Q: A tryptophan sits on a strand at the site in question, on a SUEL-type lectin domain-containing protein from Eumetazoa. How does the starting nanobody meet it?

Target: MGPAGPEPIMPNFTVICEGEKGWVQCKQYELIKITKSFWGRDDHVTCPKLPAGLTADRLCETSGDNTLQKVNGQCKNEQACEVVASNIFFDDNSCGNVYKYLKIWYECIPDEANAVDVLKDGGKRRRRRKKKRATKDKRSTKD

Starting binder: DVQLQASGGGSVQAGGSLRLSCVASQNISDFSLLGWYRQVPGSQRERVALIFRDFISYAGSVEGRFTISRDNAKNSIYLQMNNLKPEDSAVYYCRASSTQKYWGQGTQVTVSS

In silico complex, binder last:
């Protein structure tokens, strides 16, 4: 049975409303790679349960570089991480009383060190693709 | 500030077992991630085992030999290490994390052939 065809490009994505915490998680043998993040408000409908005194009527763009740096401080090269969607966490008090949210786009990439170690310990990979596995193992040590 | 104190390291012959313990200064139920990492000099710290919310994960090199566990009543995280190999020799660090990451001071494990 071959694959069902190429999967559509569906990046892993999560939204965390201001005041809440959220989690980014990859599977065993995978690591998180954050591809984009956003702290602010770029529409009027996301996070619709508006706290008293806050508004969804104005848009807000905060520093993308700062947001990415803070999210990567938690998540880069981790299998799982917790983030808090707050002005305190992002050290950002811009945009007055706009009710913000955190958007995170991420990929789960192979944790090559762990996957390679499991295959070497198994030893049976010789049978399925016995061609030059020794040379590939040698290449990994120079990394 | 949260303090983690790791203990239980030592020297053991290959094939032996050790149990590492890590005691936290506050409730470990406050953390979404609990884990054990290890490091040999000159290398980056490597993930060995973690508990993240409702799942447990292991490095491939230790899966089936090591078991991470927790005891909330004792504010403790454990690593049972069985069938130890010389390549398991390292300083082992416990970790507890939520939005901040806290590390223990490390405990040395040395496995001789």
């Amino acid at each position: 049975m071959g694959p069902a065809g190429p999967e559509p490009i569906m990046p892993n994505f999560t939204v965390i409303c201001e005041g809440e915490k959220g989690w980014v998680q990859c599977k065993q043998y995978e690591l998180i790679k954050i591809t984009k993040s956003f702290w602010g408000r770029d529409d009027h409908v996301t996070c619709p349960k508006l706290p008293a005194g806050l508004t969804a009527d104005r848009l807000c763009e905060t520093s993308g570089d700062n947001t990415l740096q803070k999210v990567n401080g938690q998540c880069k090269n981790e299998q799982a991480c917790e983030v808090v969607a707050s002005n305190i966490f992002f050290d950002d008090n811009s945009c007055g009383n706009v009710y913000k949210y955190l958007k995170i786009w991420y990929e789960c990439i192979p944790d090559e060190a762990n996957a390679v170690d499991v295959l070497k310990d198994g030893g049976k990979r010789r049978r399925r693709r016995k061609k030059k596995r020794a040379t590939k193992d040698k290449r990994s040590t120079k990394d | 500030d949260v303090q983690l104190q790791a203990s239980g390291g030592g020297s053991v012959q290959a094939g032996g077992s050790l149990r590492l313990s890590c005691v936290a200064s506050q409730n470990i139920s406050d953390f979404s991630l609990l884990g054990w990492y290890r490091q040999v000099p000159g290398s980056q710290r490597e993930r060995v085992a973690l508990i993240f919310r409702d799942f447990i994960s292991y490095a491939g090199s230790v899966e089936g030999r090591f078991t991470i566990s927790r005891d909330n009543a004792k504010n403790s995280i454990y690593l049972q290490m069985n069938n130890l190999k010389p390549e398991d020799s390292a300083v082992y660090y416990c970790r507890a994390s939520s939005t901040q990451k806290y590390w223990g001071q490390g405990t040395q494990v040395t496995v001789s052939s």

A: The structures and outcomes here are all computed by a model, not measured, and real binding may differ. With each chain numbered sequentially, not by an antibody scheme, that tryptophan is the target's W23, and the binder's CDR2 rests F52 and R53 against it. CDR1 reaches target E82, CDR3 meets target Q74, E78 and V84, and the framework adds polar contacts.

Q: Trial 1 is S32A, in CDR1, where the serine hydrogen-bonds to target E82. What happens?

A: Predicted affinity falls sharply, and the binder can no longer be placed reliably. Alanine lacks only the hydroxyl, so the bond to the carboxylate probably helps anchor the loop.

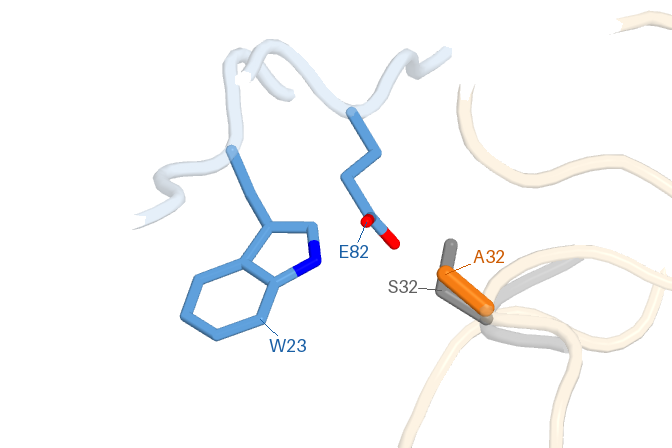
S32A beside target W23 and E82, with the old side chain gray, the new one orange and the target's residues blue. Here and below, any dashes link polar atoms that lie close in one sampled model; a bond that most other predictions lack is treated as absent in the text.

Q: Trial 2 pairs S32N with F52W. The binder's F52 lies against target W23, Q25, A80 and C81. How do larger residues fare?

A: There is a large fall in predicted affinity, with no dependable pose. Either edit might crowd a close fit, but their effects can't be separated.

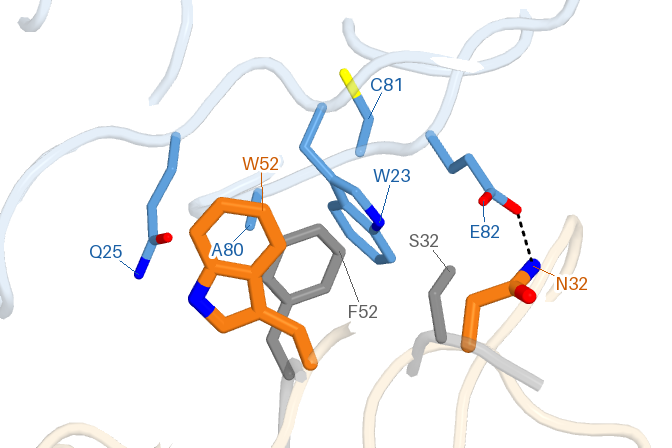
F52W and S32N with target W23, Q25, A80, C81 and E82.

Q: Trial 3 combines S32N with S98L, at a CDR3 serine that only grazes target Q74 and E82. What follows?

A: Predicted affinity again falls steeply, and the placement is uncertain. Asparagine may not reproduce the short serine's bond to target E82, though the leucine could also be responsible.

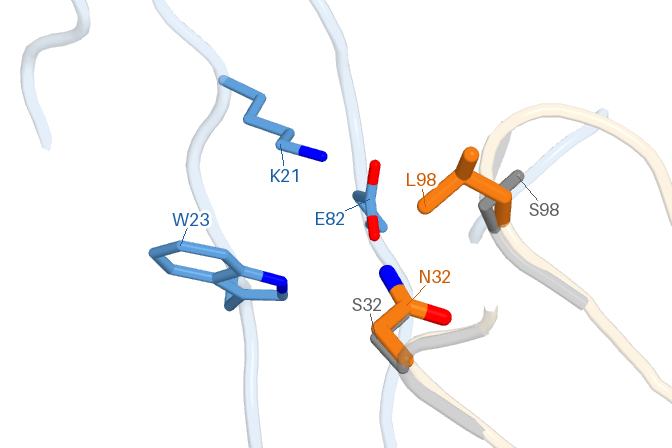
S32N and S98L near target K21, W23 and E82.

Q: Trial 4 makes S57F and A59Q in CDR2. S57 hydrogen-bonds to target Q79, and A59 brushes target Y29 and N114. What is the effect?

A: Predicted affinity rises, and both edits enter the working design. In a shifted pose, F57 lies against target Q28, Q79 and A134, Q59 meets target N114, and binder R47 gains a hydrogen bond to the backbone of target N77. Broader packing plausibly outweighs the serine's lost bond, though neither edit can be credited alone.

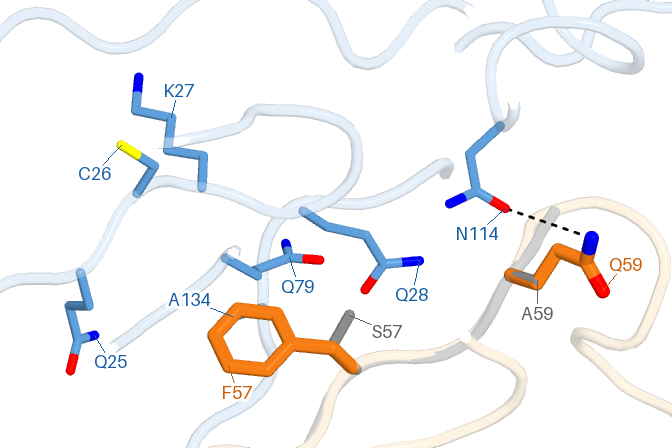
S57F and A59Q among target residues including Q28, Q79, N114 and A134.

Q: Trial 5 brings L33V and Y58F. In CDR1, L33 hardly reaches target A80, while in CDR2, Y58 bonds through its backbone to target Q28. And the result?

A: Predicted affinity falls far below that of the working design, and no clear pose emerges. The contacts don't explain this, since phenylalanine could make the same backbone bond. One or both side chains may support the binder's own loops.

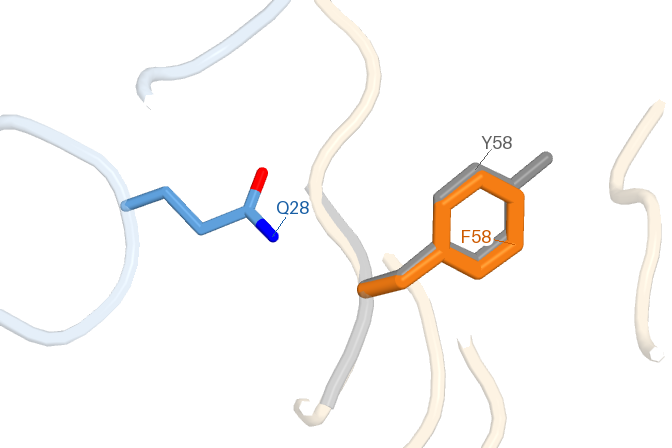
Y58F beside target Q28.

Q: Trial 6 is T99M, in CDR3. The threonine touches target V84 and makes a backbone hydrogen bond to target Q74. What does methionine do?

A: It raises predicted affinity and is carried forward. M99 keeps the backbone bond and spreads across target Q74, E82, V83, V84 and F89, while binder L50 comes to rest on target Q79. The long, flexible side chain seems to reach a largely nonpolar patch that threonine only partly covers.

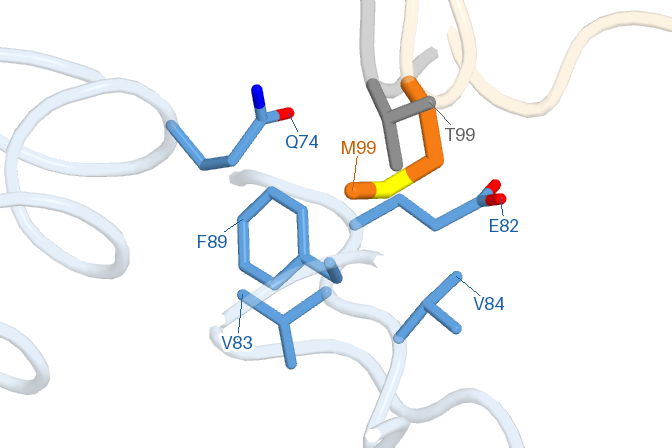
T99M with target Q74, E82, V83, V84 and F89.

Q: Trial 7 joins L33V, near target A80, to R95H, at a CDR3 arginine that forms a salt bridge with target E78. How does that go?

A: Predicted affinity falls heavily, leaving no trustworthy pose. Histidine is shorter and mostly uncharged, so it probably can't keep the bridge. However, L33V is shared with trial 5 and may itself be costly.

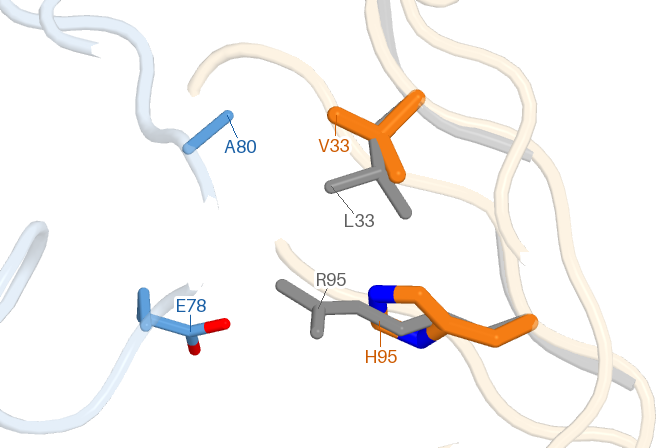
L33V and R95H with target E78 and A80.

Q: Trial 8 tries F52L, at the ring beside target W23, and S98I, at the serine skimming target Q74 and E82. What comes of it?

A: A steep fall in predicted affinity, with the binder's position unresolved. Leucine may be a poor substitute for a flat aromatic face, or the branched isoleucine may strain CDR3.

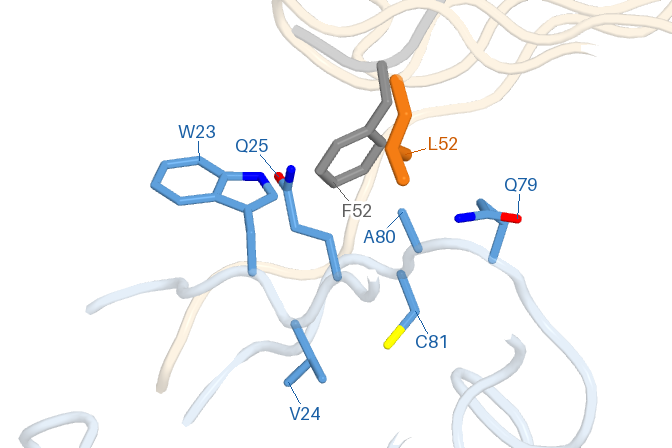
F52L with target W23, V24, Q25, Q79, A80 and C81.

Q: Trial 9 is R53Q alone. That arginine lies against target W23. What changes?

A: Predicted affinity falls a long way, and the model can't settle on a pose. Arginine's flat, positive tip suits a tryptophan ring, so the shorter, neutral glutamine may give up a cation–π interaction.

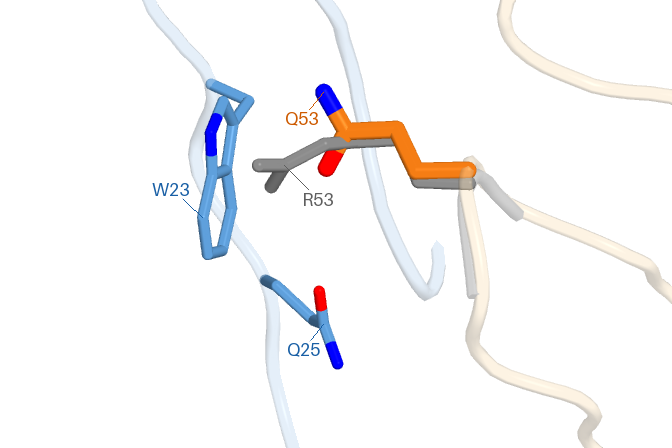
R53Q beside target W23 and Q25.

Q: Trial 10 replaces the same arginine through R53Y and adds S98N, next to target Q74 and E82. How does this pair do?

A: The fall in predicted affinity is large. Y53 still contacts target W23 and adds a hydrogen bond to target E82, while N98 grazes target Q74, so the contacts don't account for it. Loss of the positive charge would fit both edits at position 53, though this trial doesn't isolate it.

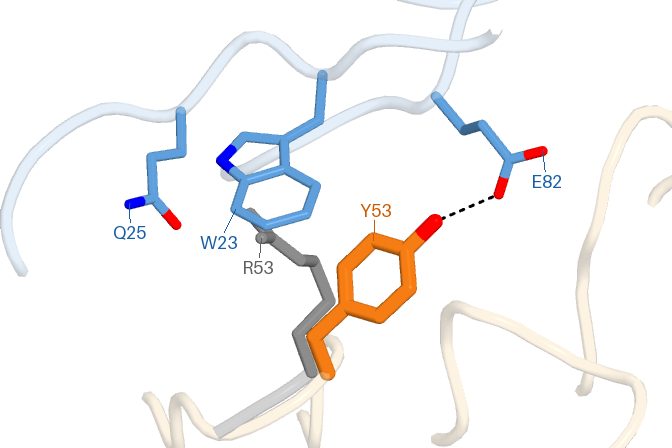
R53Y with target W23, Q25 and E82.

Q: Trial 11 makes I56D and M99I. In CDR2, I56 lightly touches target Q28, and M99 covers the patch around target V84 and F89. What is predicted?

A: Predicted affinity falls markedly. I99 keeps the methionine's contacts except target F89, and D56 only brushes target Q28 and K131. The pose shifts, with binder R47 leaving target L31 and binder F57 replacing F55 against target Q25. Isoleucine's shorter reach may be the cause, as may the new charge.

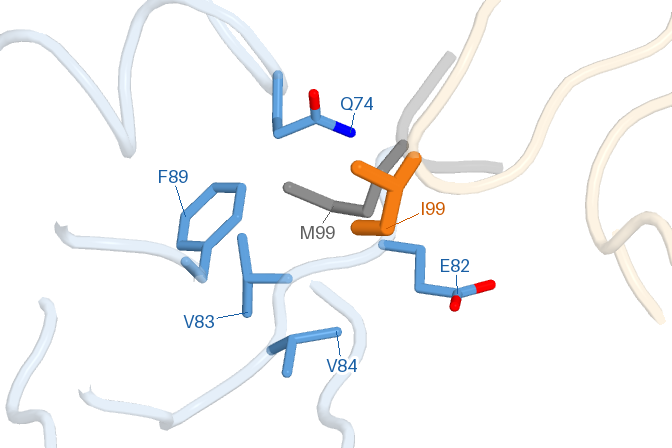
M99I with target Q74, E82, V83, V84 and F89.

Q: Trial 12 edits that methionine alone, as M99D. How does the patch respond?

A: Predicted affinity falls sharply. D99 touches only target V84 and loses the backbone bond. Binder K101 moves onto target Q74, and binder R47 parts from target L31. A short carboxylate probably suits neither the nonpolar surface nor the like charge of target E82.

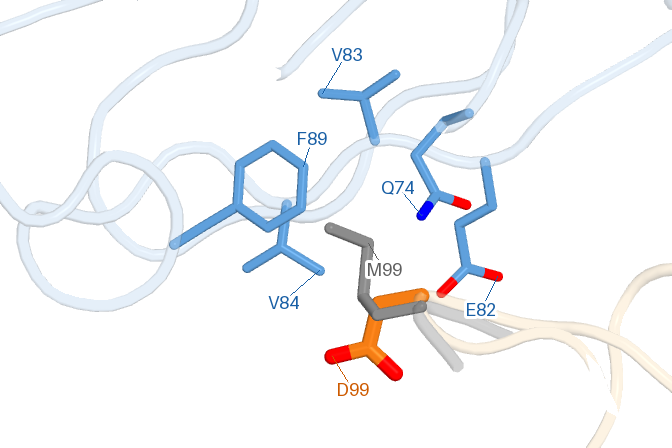
M99D with target Q74, E82, V83, V84 and F89.

Q: Trial 13 has F52N, at the ring between target W23 and A80, and S98D, close to target E82. Where does that lead?

A: To a large fall in predicted affinity and no credible placement. Lost aromatic packing and repulsion from target E82 are both plausible reasons.

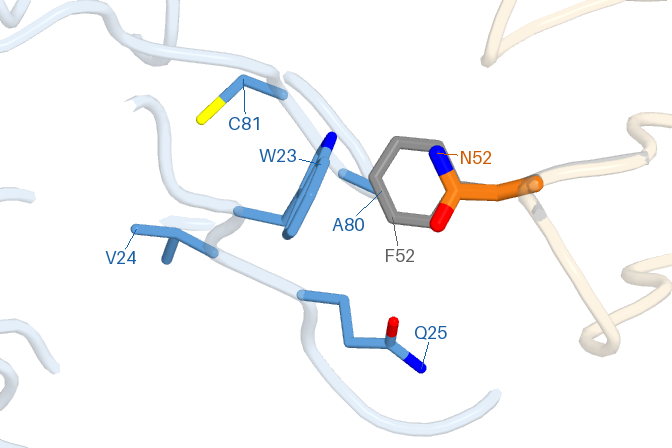
F52N with target W23, V24, Q25, A80 and C81.

Q: Trial 14 changes that ring by F52L, together with Y58N, at the tyrosine whose backbone bonds to target Q28. What happens here?

A: Predicted affinity falls steeply. N58 keeps the backbone bond, and L52 meets target W23, Q25, Q79 and A80, but not C81. As the pose shifts, binder S32 gains contact with target W23, while binder F55, F57 and G60 lose contacts with target Q25, Q79 and N114, respectively. One or both of the replaced rings may keep CDR2 aligned.

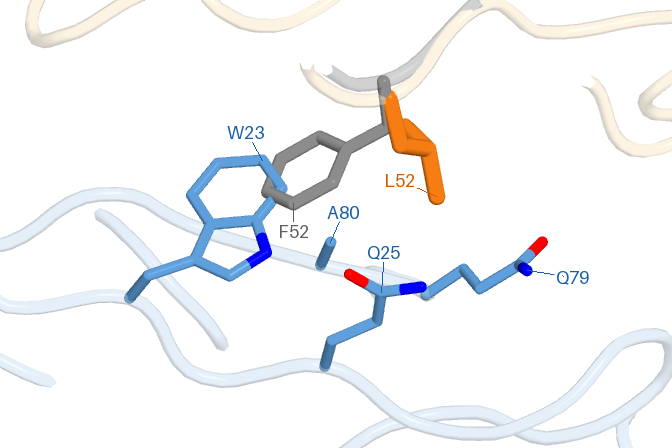
F52L with target W23, Q25, Q79 and A80.

Q: Trial 15 combines F55Q and S98N. In CDR2, F55 rests on target Q25, while S98 skims target Q74 and E82. How does it fare?

A: Predicted affinity rises, and the working design takes both edits. Q55 hydrogen-bonds to target Q25, N98 stays in light contact with the same neighbours, and binder M99 loses its backbone bond to target Q74. An amide may be a better partner than a ring for the target's glutamine, but the edits aren't separated. Since S98N is tolerated here, R53Y looks the likelier cause in trial 10.

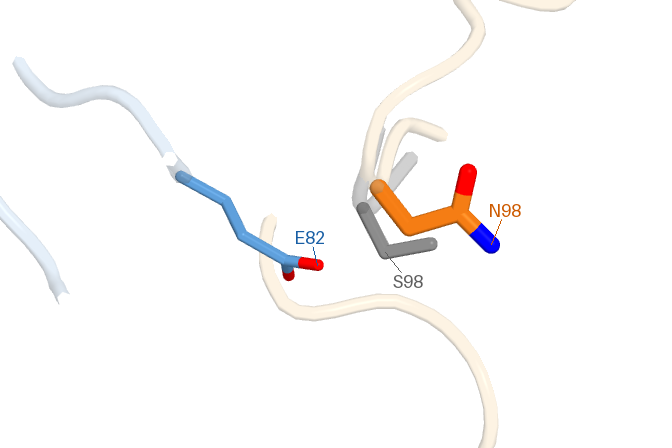
S98N beside target E82.

Q: Trial 16 is I56N with Y58A. I56 just reaches target Q28, and Y58 bonds to it through the backbone. What is the outcome?

A: Predicted affinity falls heavily, so the working design stands. The pose shifts and N56 has no stable contact, yet A58 keeps the backbone bond. The contacts explain little, and the old side chains may instead help shape CDR2.

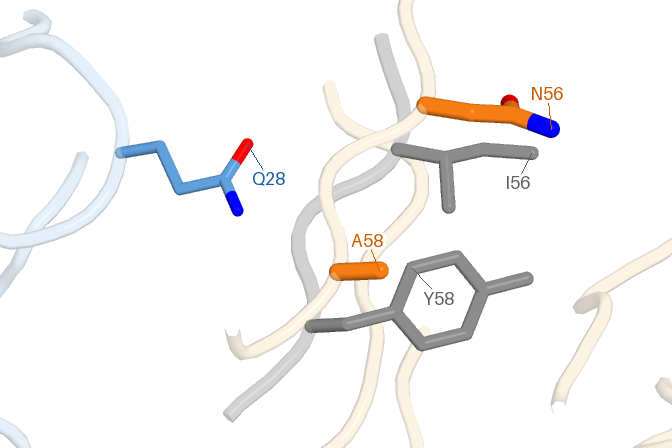
Y58A and I56N near target Q28.

Q: Which design comes out best overall?

A: The one from trial 15, carrying F55Q, S57F, A59Q, S98N and T99M. Its predicted affinity is far above that of the start, although confidence in the modelled interface is only moderate.

Final binder: DVQLQASGGGSVQAGGSLRLSCVASQNISDFSLLGWYRQVPGSQRERVALIFRDQIFYQGSVEGRFTISRDNAKNSIYLQMNNLKPEDSAVYYCRASNMQKYWGQGTQVTVSS

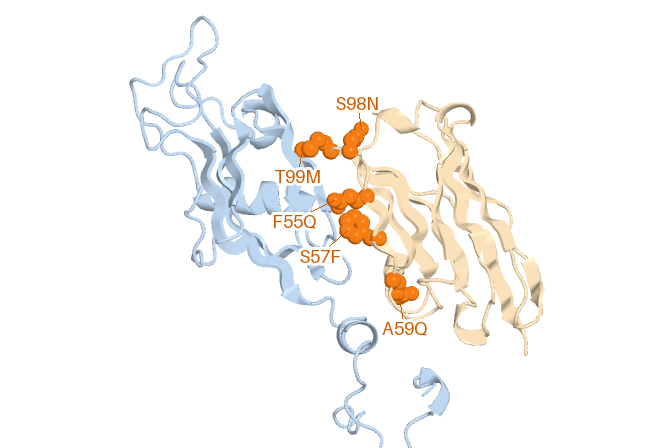
The final complex, with the target pale blue, the binder pale orange and the side chains that differ from the start as orange spheres.

Q: What does this target want from a binder?

A: Around target W23 and E82, the predictions favor the binder's original set: a small hydroxyl at 32, a phenyl ring at 52 and arginine at 53. They favor a long, flexible, nonpolar side chain at binder position 99, reaching target V83, V84 and F89. On the evidence of paired edits, they also favor an amide at 55 facing target Q25, and a ring at 57 against target Q28 and Q79, accompanied by glutamine at 59.

Charged binder residues complete the modelled interface, though none is tested alone. R95 and K101 pair with target E78, R47 pairs with target D111, and E63 hydrogen-bonds to target Q28 and Y29.

In the binder, the predictions argue against removing the hydroxyl at 32, neutralizing 53 or placing an acid at 99. Every design that alters L33, F52, I56, Y58 or R95 also fares far worse, always with a second edit present, so these are best kept, even where the side chain scarcely meets the target.